Designing a minibinder against a DUF1653 protein

The target was a DUF1653 domain-containing protein from Erysipelotrichaceae, and the sequence used may represent just one of its domains.

Target sequence: MDREIIAGKLYRHFKGNVYLIDGIGMDADNNAQVVLYRDVRQPNRTWVRSYDEFISEVDREKYPDVKQHYRFEEIPGVDESNIGKACLGCRKILQCLEIEESGCQYSMA

The binding site lay mostly on strands and loops, which offered aromatic rings, polar groups and several basic side chains. The binder was a 78-residue helical miniprotein.

Starting binder sequence: GKLSDEEIYDLVPQFYRKNEDATDKEFIENFVELIKTFSKKDRDKIEKALIKFLYFQAQNPKAVNKFIKRLIKAVKEN

Modelled complex:
Amino acid sequence: MDREIIAGKLYRHFKGNVYLIDGIGMDADNNAQVVLYRDVRQPNRTWVRSYDEFISEVDREKYPDVKQHYRFEEIPGVDESNIGKACLGCRKILQCLEIEESGCQYSMA
Amino acid sequence: GKLSDEEIYDLVPQFYRKNEDATDKEFIENFVELIKTFSKKDRDKIEKALIKFLYFQAQNPKAVNKFIKRLIKAVKEN
């Protein structure tokens, strides 16, 4: 089954950051799809990235041992409805949602 | 050219997002290349802002401290 990025779902970057998908857009000039997303801990900026780049795989030449297959993978069992209005932007939001990954060693920066 | 606090406020998160997939070595190399285009005073402001940003982003405090030592050393050696 082809990957589909779903608005309202949470996605984990392979280095550990968690993003809320605000929506999927279309570039009016070139018909390219884009993903609009925000860091759940720093939601003050909406980021835009091409759909094709967002769904791409982890670079195995750089990261041969990363277990995550895709650069961004959906976190099952949770979505925007689990985020209270006061929780988005909280430093401990991952703890509160019970999706914090212990021992993430890929996020050095 | 002096950077305002608002310009730094935008520059650092954008640099971090652009380099999210980078290895620690690449991240540091890219940062050194970025700051070479700025005055020494502006480099210090940008470096301090990035360090504060990284501590806020940290999921692994021990790794962040080790990384920041490498970053500071690399900036000094540019």

All structures and changes in binding described here were computed, and none was measured in the laboratory. Each round was compared with the parent sequence, meaning the best design up to that point.

In round 1, N60D was predicted to preserve affinity. The binder's loop residue Asn60 only grazed target Cys104, and aspartate made no lasting contact, so there was apparently little to lose. The parent sequence was kept.

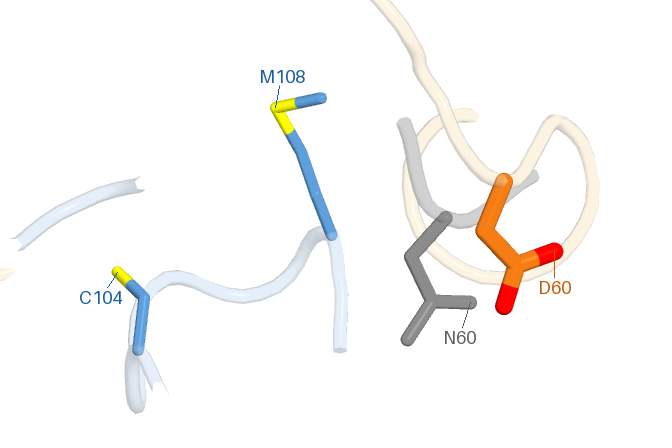
N60D near target Cys104 and Met108, with the old side chain in gray, the new one in orange and target residues in blue. The close-ups each come from a single predicted structure, whose polar contacts are dashed; only those that persist from model to model count as bonds in the text.

In round 2, P13Q was expected to leave the binder better able to bind. Pro13, in the binder's first helix, had rested against target Arg45 and Trp47. Glutamine kept the Trp47 contact, and binder Tyr9 gained a hydrogen bond to target Gln42. Proline cannot donate a backbone hydrogen bond, so replacing it may have let the helix settle more favorably. P13Q was carried forward.

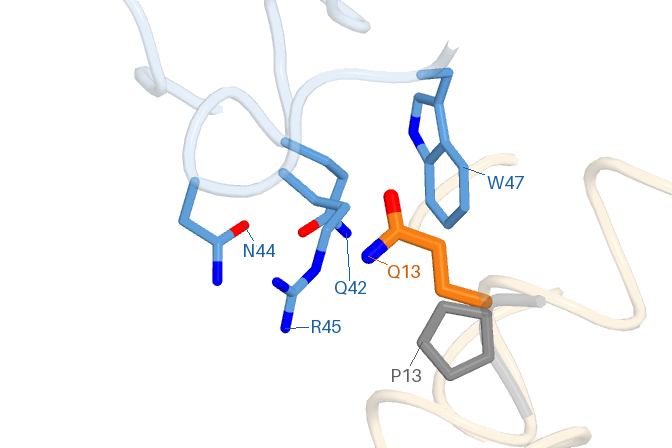
P13Q with target Gln42, Asn44, Arg45 and Trp47.

In round 3, the binder with V64E was modelled as comparable to the parent sequence. This position in the fourth helix traded a contact with target Met108 for one with Gln105, seemingly an even exchange. The substitution was not retained.

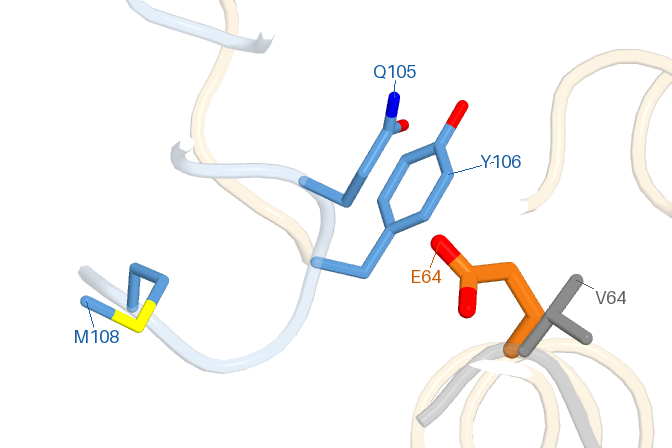
V64E with target Gln105, Tyr106 and Met108.

In round 4, R17P reduced the predicted strength of binding. From the first helix, binder Arg17 had formed a salt bridge with target Asp39 and a hydrogen bond with Tyr19. Proline lost both, although it kept a contact with target Trp47 and a backbone hydrogen bond with Arg49. The binder also shifted on the target. Proline probably both disturbed the helix and fell short of Tyr19, and it was discarded.

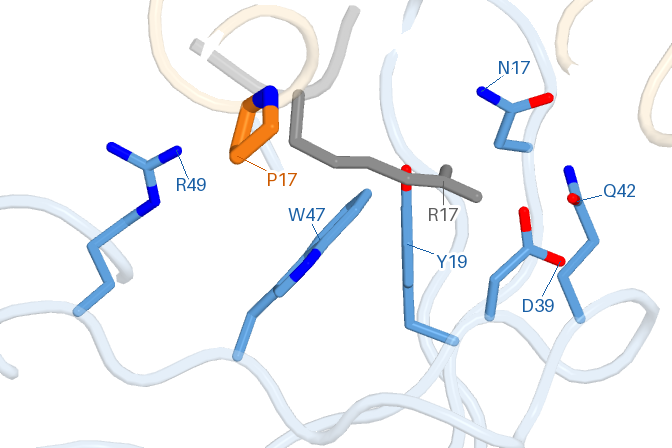
R17P with target Tyr19, Asp39, Trp47 and Arg49.

In round 5, D21N was predicted to lower affinity sharply. Asp21, in the loop after the binder's first helix, had made a salt bridge with target Arg71, a hydrogen bond with His13, a contact with Phe14 and a backbone hydrogen bond with Tyr63. The variant could not be placed reliably on the target. Asparagine is nearly the same size as aspartate but neutral, which suggested that the charge mattered. Asp21 stayed.

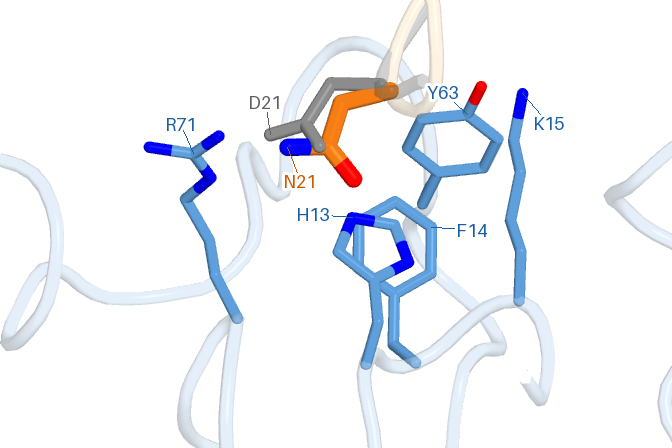
D21N laid onto the parent's pose, with target His13, Phe14, Tyr63 and Arg71.

In round 6, E20W was expected to leave the binder far less able to bind. Glu20, in the same binder loop, had lain against target His13 and Tyr19, hydrogen bonding to Asn17 and Tyr19 and, through the backbone, to Lys15. The tryptophan variant had no dependable binding position and was dropped. An indole ring cannot reproduce the way a carboxylate accepts hydrogen bonds from two partners.

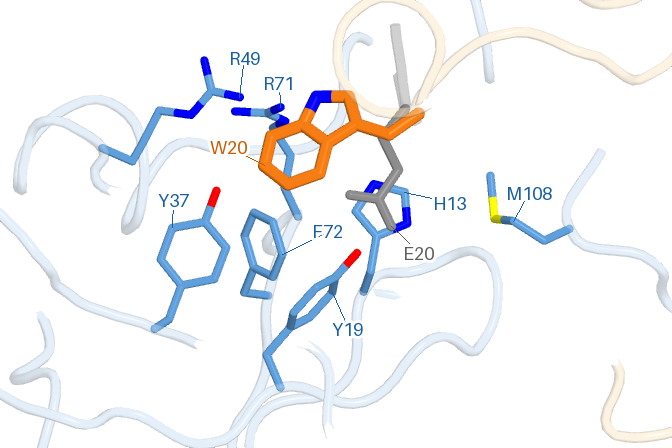
E20W with target His13, Tyr19, Tyr37 and Phe72.

In round 7, the binder with E20N was modelled as much weaker than the parent sequence, and its placement was uncertain. Asparagine is polar, but it is shorter than glutamate and uncharged, so it may have been unable to engage target Asn17 and Tyr19 together. It was not kept.

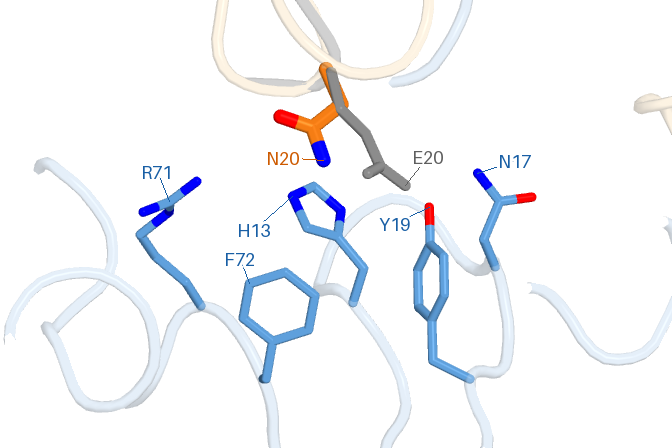
E20N laid onto the parent's pose, with target His13, Asn17 and Tyr19.

In round 8, E20Y cut the predicted strength of binding steeply. No trustworthy arrangement of the complex emerged. Tyrosine can hydrogen bond, but its hydroxyl sits at the end of a rigid ring, probably a poor match for glutamate's geometry. The parent sequence stood.

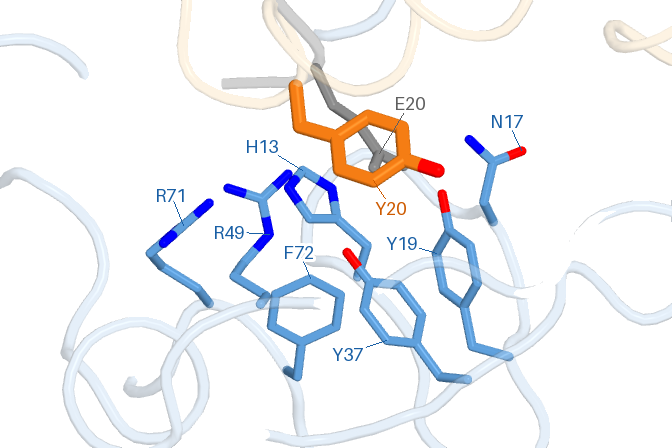
E20Y laid onto the parent's pose, with target His13, Asn17 and Tyr19.

In round 9, D10T+E20A was predicted to lower affinity greatly. The pair removed the acid in the first helix that formed a salt bridge with target Arg45, along with the Glu20 carboxylate, and the binder's position became unreliable. Both were discarded. Since other changes at position 20 were so costly alone, the result said little about Asp10.

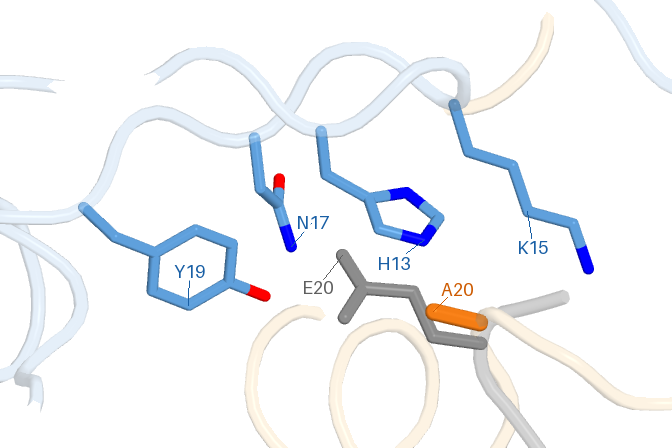
E20A, from D10T+E20A, with target His13, Lys15, Asn17 and Tyr19.

In round 10, E20G was expected to leave the binder much less able to bind, again without a credible bound position. Glycine removes the side chain and makes a loop more flexible. Its rejection suggested that crowding alone could not explain the earlier losses at this position.

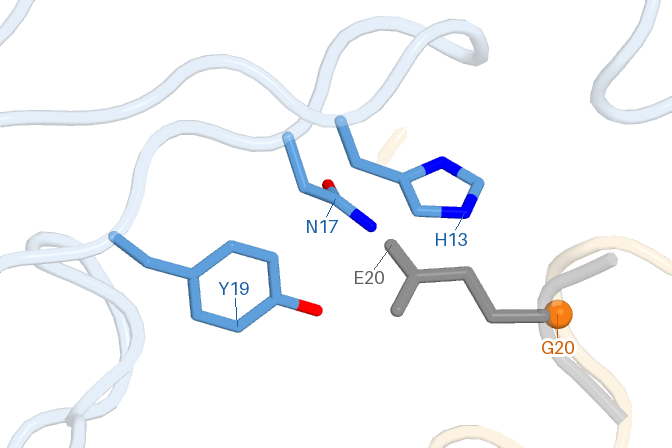
E20G laid onto the parent's pose, with target His13, Asn17 and Tyr19.

In round 11, the binder with E20L was modelled as far weaker than the parent sequence. Leucine still touched target His13 and Tyr19, reached Phe72 and kept the backbone bond to Lys15. However, the hydrogen bonds to Asn17 and Tyr19 disappeared, as did one from binder Gln57 to target Asn17. Nonpolar contact apparently could not replace these polar bonds, and leucine was set aside.

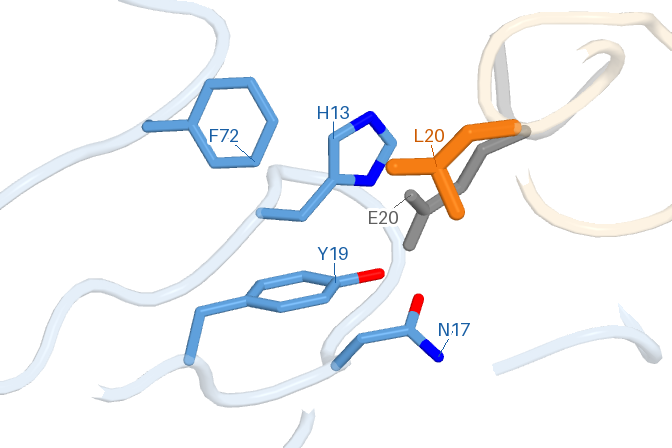
E20L with target His13, Asn17, Tyr19 and Phe72.

In round 12, with E20V, the predicted strength of binding fell sharply. Valine retained only the contact with target His13 and the backbone bond to Lys15. Its short, nonpolar side chain offered Asn17 and Tyr19 no hydrogen-bond partner, and Glu20 remained in place.

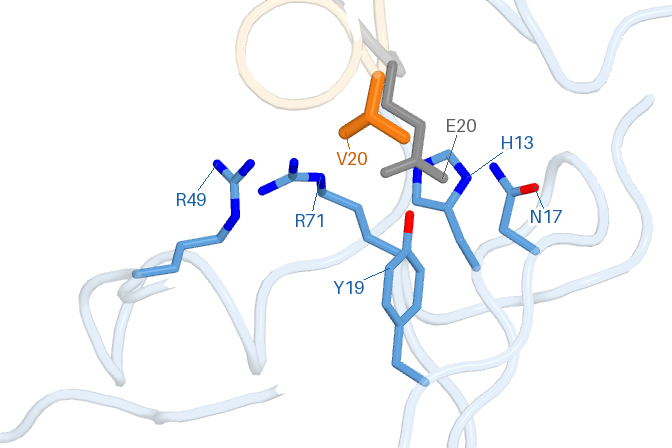
E20V with target His13, Asn17 and Tyr19.

In round 13, E20F was predicted to be strongly affinity-lowering, and the model could not settle on a binding position. Despite the aromatic target residues nearby, phenylalanine presumably suffered from the same lack of a polar tip as leucine. It too was dropped.

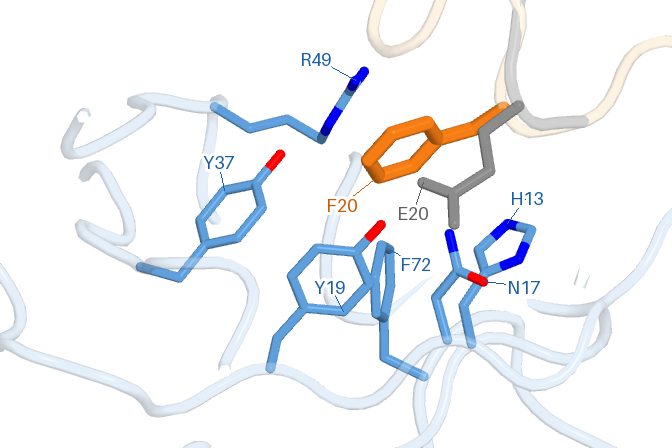
E20F with target His13, Tyr19, Tyr37 and Phe72.

In round 14, F53Q was expected to leave the binder about as able to bind as before. In the third helix, Phe53 had leaned against target Gln42, and glutamine hydrogen bonded to it instead. Elsewhere, gains such as a bond from binder Gln57 to target Arg41 seemed to offset losses such as its bond to Asn17. The parent sequence kept Phe53.

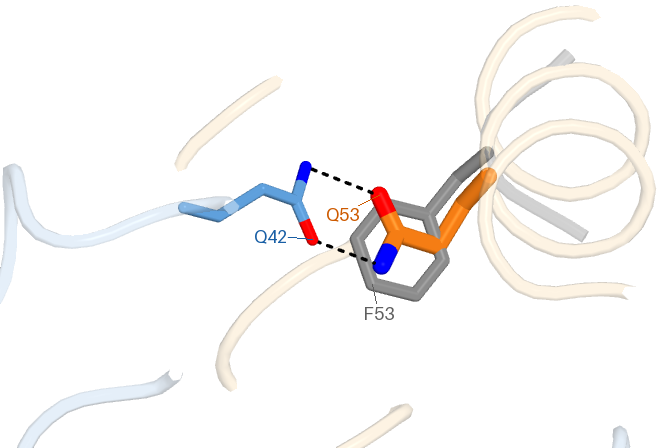
F53Q beside target Gln42.

In round 15, the binder with Q59N was modelled as stronger than the parent sequence. Gln59, in the loop after the third helix, had hydrogen bonded to the target backbone at Gly16 and Ser102. Asparagine instead bonded to Arg41, touched Glu101 and made a backbone hydrogen bond with Gln105. Binder Ala58 also gained a backbone bond to target Arg91, and binder Asp24 met target Tyr106, while binder Phe67 lost target Met108. The shorter amide may have let the loop sit closer to the target. Q59N joined P13Q in the parent sequence.

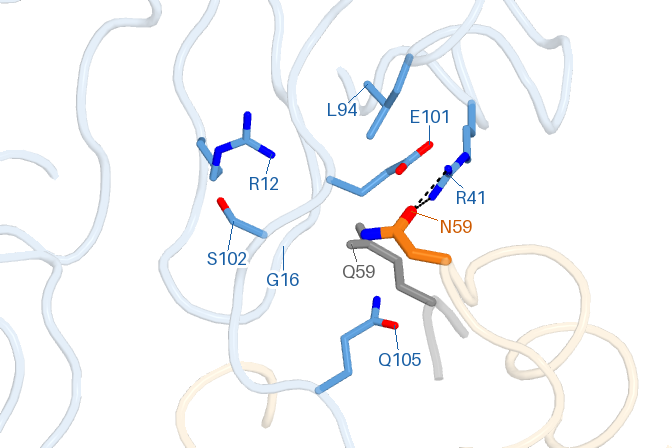
Q59N with target Gly16, Arg41, Glu101, Ser102 and Gln105.

In round 16, E20Y+F56H greatly reduced the predicted strength of binding. Binder Tyr20 hydrogen bonded to target Asn17 but lost Tyr19. In the third helix, His56 kept Phe56's contacts with target Arg41, Gln42 and Arg91, and swapped a backbone bond with Arg91 for bonds to the backbone of Arg41 and Gly89. E20Y had already been very costly alone, so it could account for the decline, leaving the effect of F56H unknown. Neither was kept.

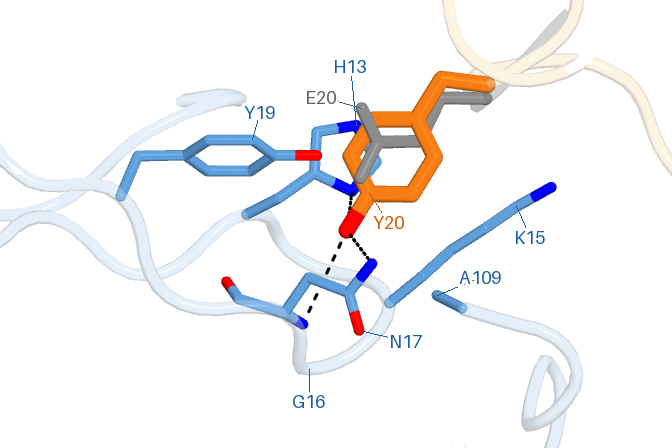
E20Y, from E20Y+F56H, with target His13, Lys15, Asn17 and Tyr19.

In round 17, R17H+P61Q was predicted to enhance affinity. Binder His17 gave up arginine's salt bridge with target Asp39 and its bonds with Tyr19 and Arg49. It nestled among Tyr19, Tyr37 and Trp47 and hydrogen bonded to Tyr37, a plausible setting for a small polar ring. In the fourth helix, Gln61 only brushed target Arg91, as proline had, though it could have altered the backbone. Binder Tyr9 and Gln13 also gained hydrogen bonds to target Asn44. Neither substitution was tried alone, so the credit could not be divided, and both were carried forward.

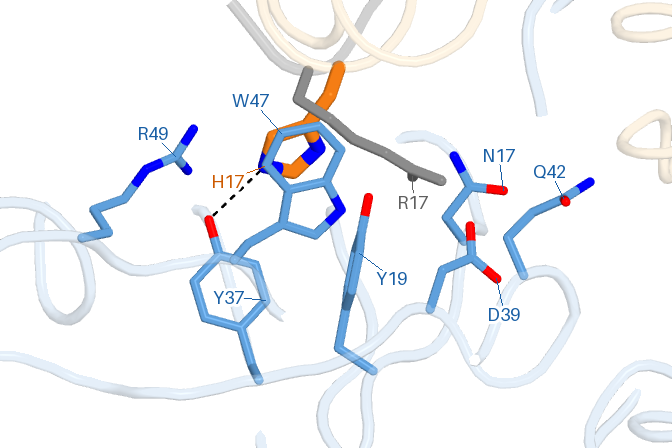
R17H, from R17H+P61Q, with target Tyr19, Tyr37, Asp39 and Trp47.

The best design overall was therefore P13Q+R17H+Q59N+P61Q. It was predicted to bind far better than the starting design, with a confidently modelled interface.

Final binder sequence: GKLSDEEIYDLVQQFYHKNEDATDKEFIENFVELIKTFSKKDRDKIEKALIKFLYFQANNQKAVNKFIKRLIKAVKEN

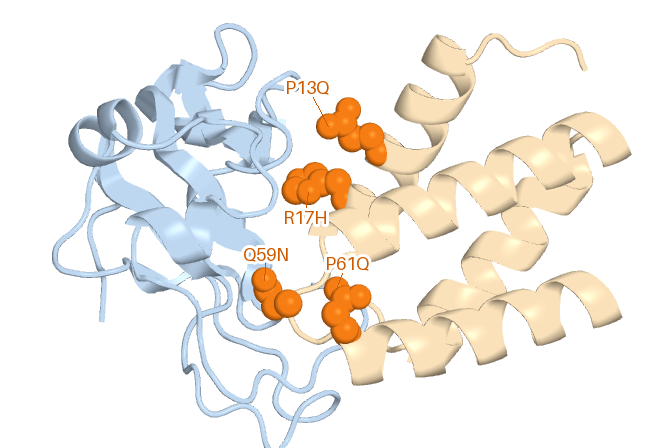
The final complex, with the target in pale blue, the binder in pale orange and the side chains that differ from the start as orange spheres.

Above all, the predictions favored two acidic residues in the binder's first loop: Glu20, bonding to target Asn17 and Tyr19, and Asp21, bonding to target His13 and Arg71. Aromatic, aliphatic and smaller replacements at position 20 all fared very badly, as did the neutral amide at 21. Aspartate and glutamine at 20 went untested.

Around this loop, the predictions favored Gln13 over proline beside target Trp47, and the shorter amide Asn59 near target Arg41. His17 among the target's aromatic rings was favored together with Gln61, suggesting that the Asp39 salt bridge was dispensable, whereas proline at 17 was one to avoid. Binder Tyr9, Asp10, Phe56 and Gln57 also contributed contacts, but were never varied alone. Positions 53, 60 and 64 each accepted a polar or acidic substitution with little predicted change in binding.